Redesigning a minibinder for a zeta toxin family protein

The target is a zeta toxin family protein from Mucilaginibacter rubeus, and the sequence here may cover just one domain of it. The site is an exposed strand with helices and loops on either side.

Target sequence: MTLNNPQLLIVAGPNGAGKSAFSKDLSAAGASIFDADKEAVKIEALYPGLPGESVSYAVEQYFQDCVTQALKNKTDLTVETNLRDAGLMNIVTRFKENDYVASVIYIGLADVKQSMDRVTAQVKRGGHFVDTGSIYYNYIEGLKNF

Starting minibinder, 73 residues: MLRDNVDTTIILIKDEGIDISEEDRSEILSLIKEIIRRSNGNKGISIEIILKLGTGNVDVVYKELEEILKKLE

The binder's first strand pairs with the target backbone from A102 to G108. Its N-terminal loop lies near target M89 and F146, and its first helix crosses target F22, D25 and L26. Below, residues belong to the binder unless identified as the target's.

Each mutant is made from, and compared with, the best design so far, called the template. All structures, gains, losses and neutral effects are computational estimates, not measurements.

Problem: Should M1N/K14Q/I36L be considered a downgrade from the starting design?

Solution: No, it is a predicted upgrade and becomes the template. At the strand's end, K14 holds a positive charge near target R118. Glutamine removes that likely repulsion while keeping hydrogen bonds to target A17 and G108. In the helix, L36 settles against target L9, and at the terminus N1 still meets target F146. Any of the three may contribute.

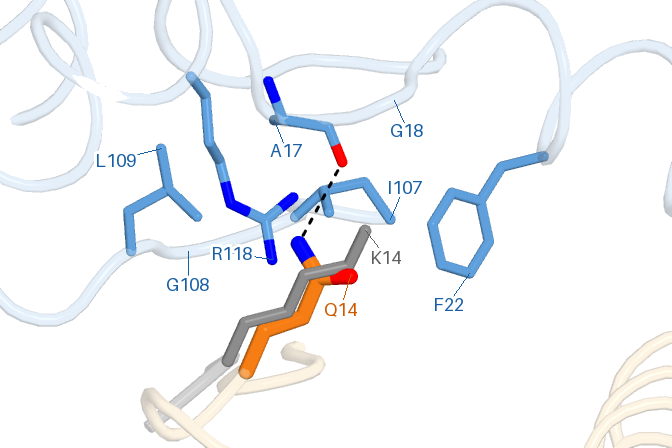
K14Q near target A17, G108 and R118, with the old side chain gray, the new one orange and target residues blue. Throughout, dashed lines are the polar contacts of just the one model drawn; the discussion ignores those that don't recur across predictions.

Problem: Predict the direction in which L2F/K33R/I50N shifts affinity.

Solution: Neither direction; predicted affinity is about unchanged. L2 occupies a hydrophobic pocket lined by target I10, L83, M89 and V104, and phenylalanine also reaches target L88 and V92. R33 hydrogen-bonds to the target backbone at D25 instead of S27, while position 50 has no lasting contact. The fuller pocket brings no net gain here.

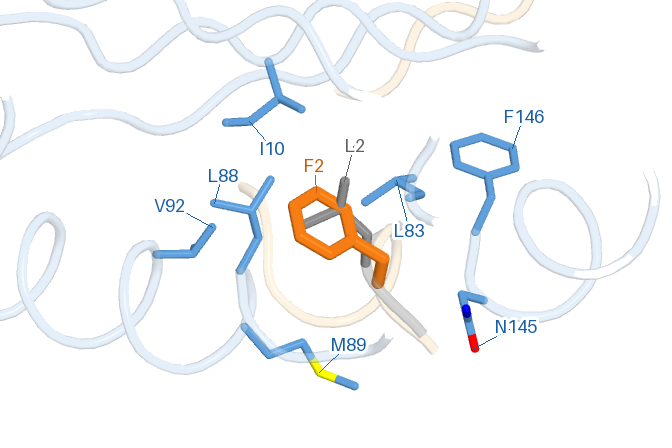
L2F among target I10, L83, L88, M89 and V92.

Problem: Does L2W/V6E/K43M leave binding intact?

Solution: No, it is predicted to impair binding. Tryptophan still occupies the pocket, but E6 gives up valine's packing against target A102 and V104, and M43 loses target V101. The salt bridge from D7 to target K96 also breaks. A charge at position 6 may suit this nonpolar patch poorly.

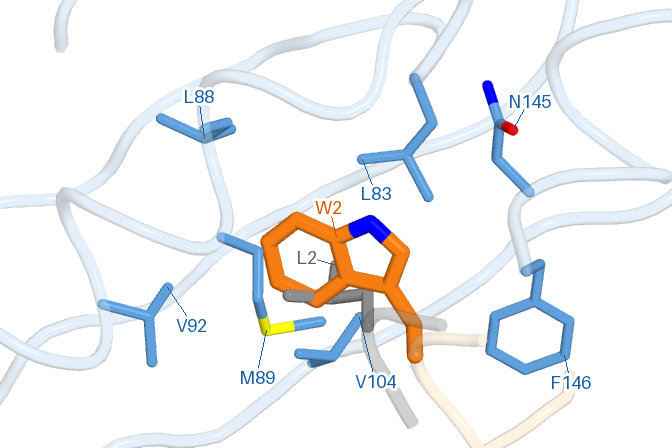
L2W among target L83, M89, V92 and F146.

Problem: Is L2F/D7G/I10G a downgrade from the template?

Solution: Yes, a large predicted downgrade. G7 loses the salt bridge to target K96 and the hydrogen bonds to target A102. G10 no longer pairs with target V104 and Y106 or covers target I105. Since L2F appeared in a neutral mutant, the flexible glycines are the likelier cause.

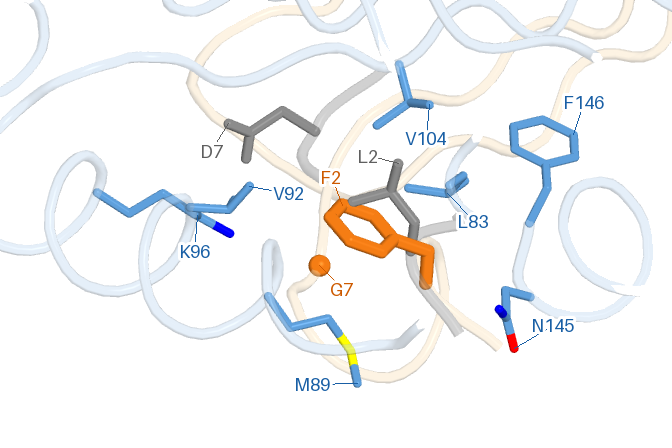
L2F and D7G with target M89, K96, V104 and F146.

Problem: Which way does I13L/K33R move affinity?

Solution: Neither way; computed affinity stays about level. Both isoleucine and leucine at strand position 13 only graze target G108. R33 again swaps one backbone partner for another while staying against target L26.

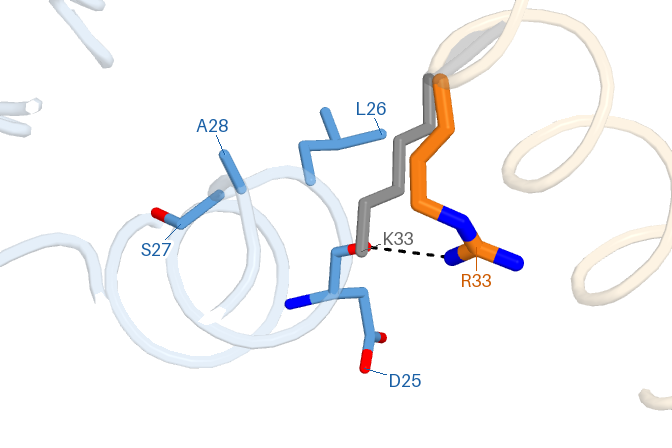
K33R beside target D25, L26 and S27.

Problem: Does binding hold up under I18D/S26K/L29A?

Solution: Yes, and it is predicted to improve, so this mutant becomes the template. S26 has no stable partner, whereas K26 reaches from the helix to form a salt bridge with target D25, alongside that of R25. The smaller A29 loses target F22 but keeps target D25 and L26, and loop position 18 stays off the interface. The extra charge pair is a plausible explanation, though it is not tested alone.

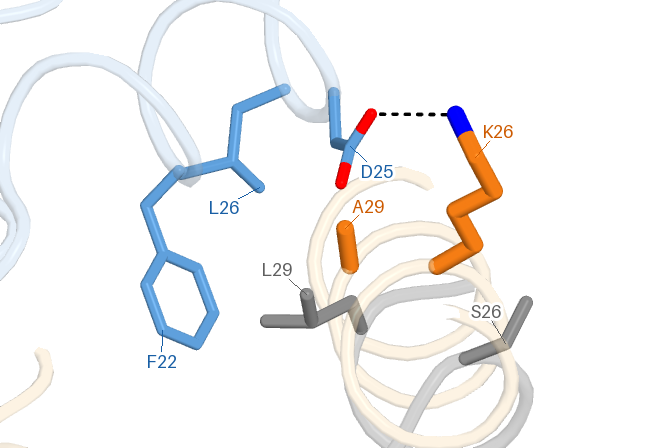
L29A and S26K facing target F22, D25 and L26.

Problem: We would like to know whether L12H/I13V/R25M is a downgrade.

Solution: Yes, a large one in the prediction. H12 keeps the strand's backbone bonds but loses target I105, V13 eases away from target G108, and M25 cannot form arginine's salt bridge with target D25. Hydrophobic packing and charge pairing probably both suffer.

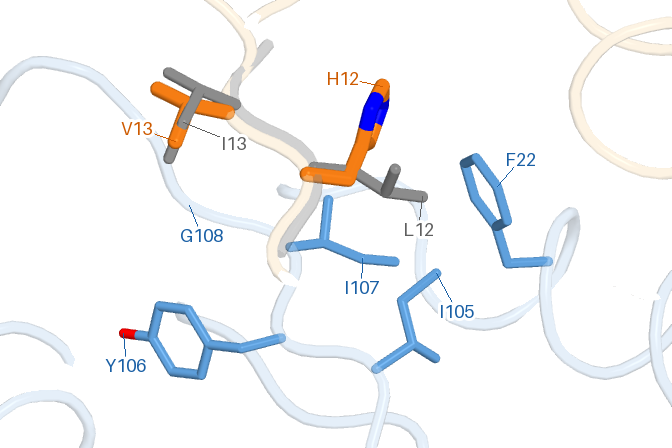
L12H and I13V near target F22, I105 and G108.

Problem: Predict how L2M/T8Y/L36T shifts affinity.

Solution: Downward; affinity is expected to drop sharply. M2 stays in the pocket, though without target I10, and Y8 keeps its strand pairing while adding target V101 and S103. T36 loses leucine's light contact with target Q7, L9 and S103. These modest changes do not explain so large a fall.

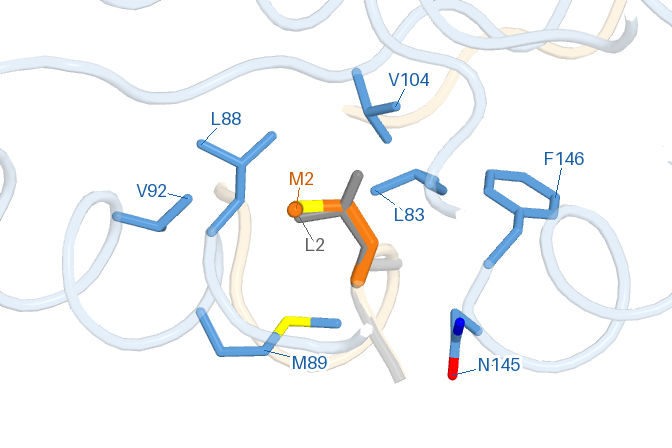
L2M among target L83, L88, M89 and V104.

Problem: Does N1Y/I13H/R37F leave binding intact?

Solution: No, modelled binding weakens. Position 1 moves from target F146 to target K144 and N145, H13 only brushes target G108, and helix position 37 trades target L3 for target N4. No single change stands out as the cause.

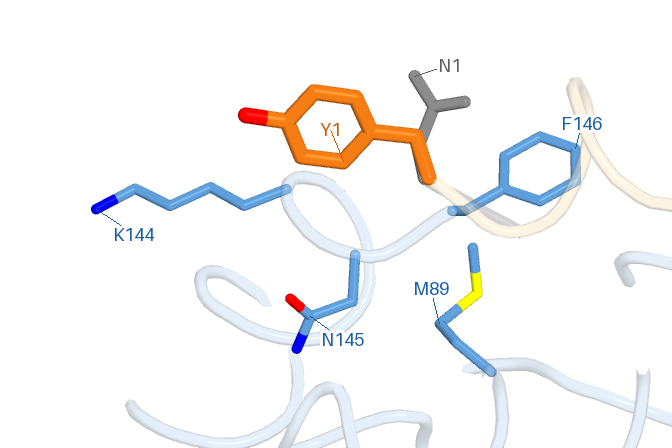
N1Y near target K144, N145 and F146.

Problem: Should I10L/I11K count as a downgrade?

Solution: Yes, a large computed downgrade. L10 keeps isoleucine's partners, but K11 leaves target F146 for target Y106, and L12 loses target I105. Lysine may be a poor replacement beside an aromatic ring. Leucine also favors strands less than beta-branched isoleucine does, so both substitutions could matter.

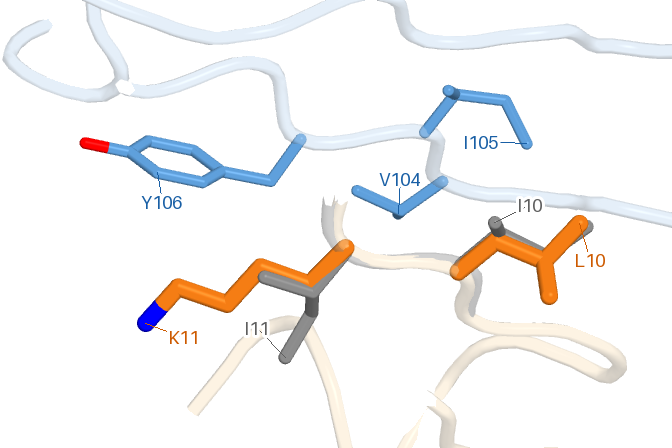
I10L and I11K along target V104, I105 and Y106, with the old binder laid onto the new pose.

Problem: In which direction does R3N/Q14R/I32T shift affinity?

Solution: Downward; predicted affinity drops. N3 keeps its contacts with target F146, and T32 still meets target L26, though with a more polar side chain. R14 returns a positive charge to the vicinity of target R118, consistent with the repulsion suspected for K14.

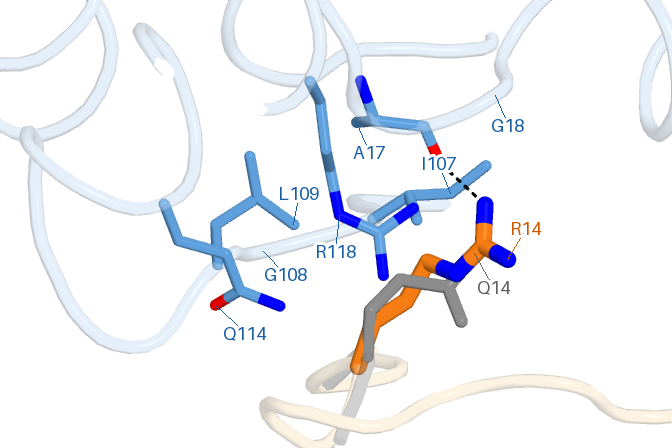
Q14R near target A17, I107, L109 and R118.

Problem: Does N1S/L12S/Q14E preserve binding?

Solution: No, it is predicted to impair binding severely. E14 gains a salt bridge with target R118 but loses glutamine's contacts with target A17, I107 and L109. S12 retains the backbone bonds without covering target F22 and I105, and S1 loosens from target F146. The new charge pair apparently cannot repay these losses.

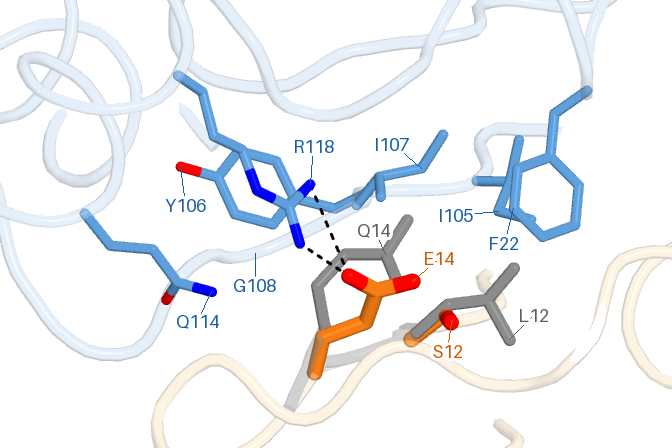
Q14E and L12S with target F22, I105, I107 and R118.

Problem: Is I10P/I13L/D15G a step down from the template?

Solution: Yes, a predicted downgrade. Proline has no backbone NH to donate, and P10 loses the pairing with target V104 and Y106. The strand appears to slip by one residue: L13 takes on the usual partners of L12, while G15 bonds to target G108, unlike D15, which reaches target Q114.

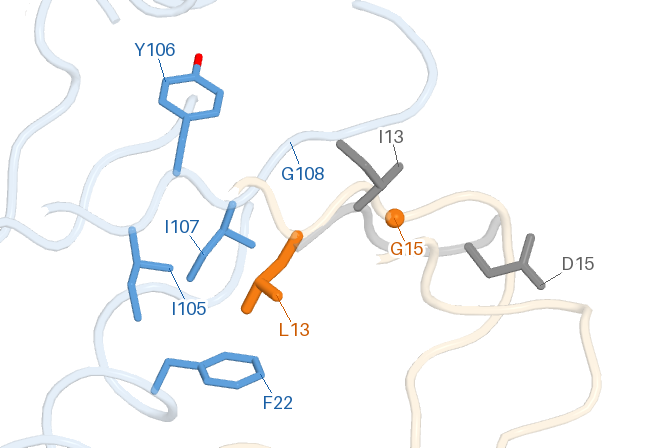
I13L and D15G near target F22, Y106 and G108.

Problem: Predict the effect of V6Q/I10L/R25Y on affinity.

Solution: Downward; computed affinity falls steeply. Q6 adds hydrogen bonds to the target backbone at S103 and V104, and L10 keeps its contacts. Y25 stays on target F22 but loses target A21 and the salt bridge to target D25. That loss, or the cost of burying a polar group at position 6, may outweigh the added bonds.

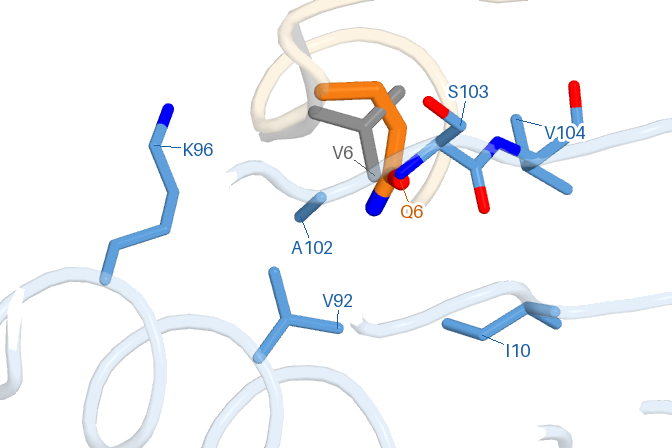
V6Q beside target A102, S103 and V104.

Problem: Does L2R/K33R leave binding intact?

Solution: No, predicted binding is weaker. R2 loses both the pocket packing and the backbone bonds to target N145 and F146, while R33 still rests on target L26. As K33R appeared in two neutral mutants, placing a charge at the hydrophobic pocket is the likelier cause.

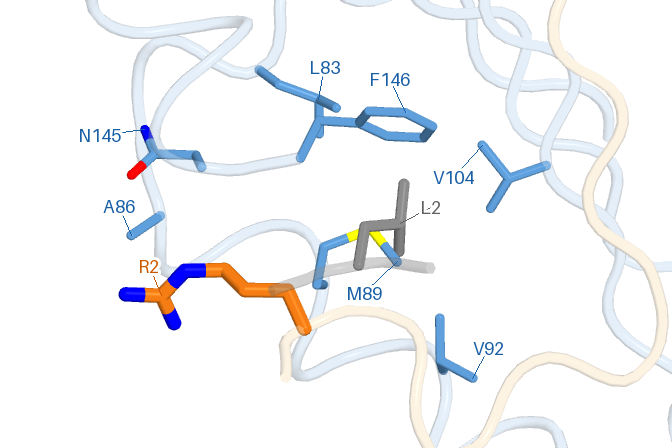
L2R near target L83, A86, M89 and F146.

Problem: Should L2R/D7I/L53M be considered a downgrade?

Solution: Yes, a large predicted downgrade, and the binder shifts on the target. R2 has no lasting contact, and N1 and R3 let go of target F146. I7 cannot form the salt bridge with target K96, while M53, on the second strand, keeps target F22. The N-terminal loop seems to lose two anchors at once.

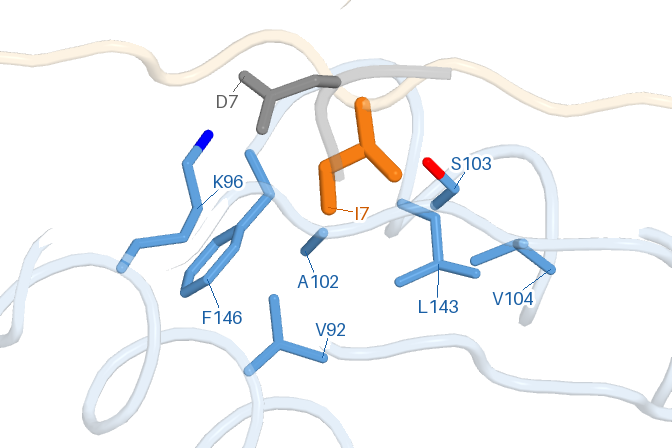
D7I near target K96, A102 and L143, with the old binder laid onto the new pose.

Problem: Which way does L12F/I32M shift affinity?

Solution: Neither way; expected affinity is about the same. F12 keeps target F22 and the strand pairing, exchanging target I105 for target I107. M32 moves from target L26 to target F22 and I105. This patch seems to accept different hydrophobic arrangements.

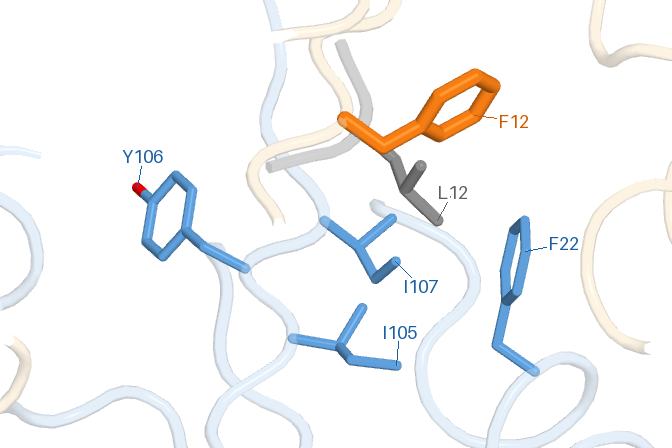
L12F among target F22, I105 and I107.

Problem: Does binding hold up under L2F/L12N/K33R?

Solution: No, modelled binding is much weaker. F2 fills the pocket and R33 keeps target L26, but N12 loses both its packing on target F22 and I105 and its backbone bonds to target Y106 and G108. The other two substitutions were tolerated together earlier, which points to the polar residue at position 12.

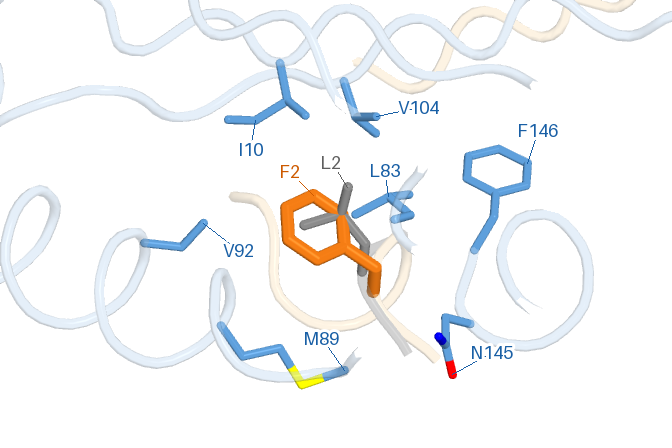
L2F among target I10, L83, M89 and F146.

Problem: We would like to know whether I13L/S39I is a downgrade.

Solution: No, it is a predicted upgrade and becomes the template. L13 touches target G108 more lightly than isoleucine does, and helix position 39 has no stable target contact before or after. Elsewhere, N40 gains packing and a hydrogen bond with target N5, and binder N5 meets target M89. I13L appeared earlier in a neutral mutant, so S39I may help indirectly, but the contacts leave the cause unclear.

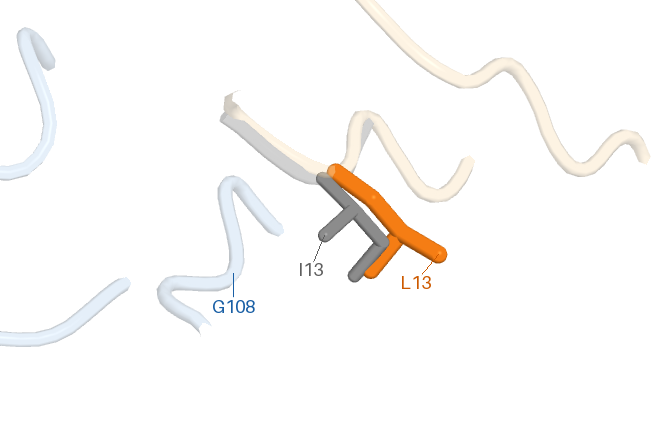
I13L beside target G108.

This template is the best design overall, carrying M1N/I13L/K14Q/I18D/S26K/L29A/I36L/S39I. It is predicted to bind far better than the start, with a confidently modelled interface.

Final sequence: NLRDNVDTTIILLQDEGDDISEEDRKEIASLIKEILRRINGNKGISIEIILKLGTGNVDVVYKELEEILKKLE

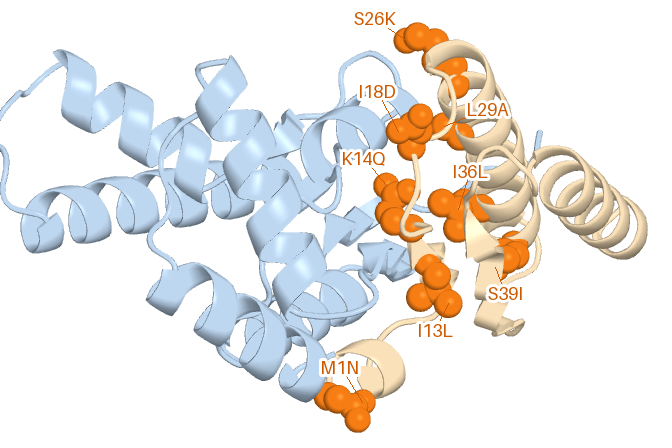
The final complex, with the target pale blue, the binder pale orange and side chains that differ from the start as orange spheres.

The predictions favor a binder whose residues 7 to 14 pair with the target backbone from A102 to G108. Along that stretch they favor aspartate at 7 for target K96, isoleucines at 10 and 11 for target I105 and F146, and leucine or phenylalanine at 12 for target F22. Neutral glutamine suits position 14, near target R118.

On one side of the strand, they favor leucine or phenylalanine at 2 in the hydrophobic pocket, with valine at 6 nearby. On the other, they favor a helix offering R25 and K26 to target D25, with a hydrophobic residue at 32.

Because the substitutions come in groups, the cautions are inferences too. The predictions argue against a charge at 2, polar residues at 6 or 12, glycine or proline at 10, lysine at 11, a positive charge at 14, and giving up the salt bridges at 7 or 25. They also discourage trading existing packing for a new polar contact.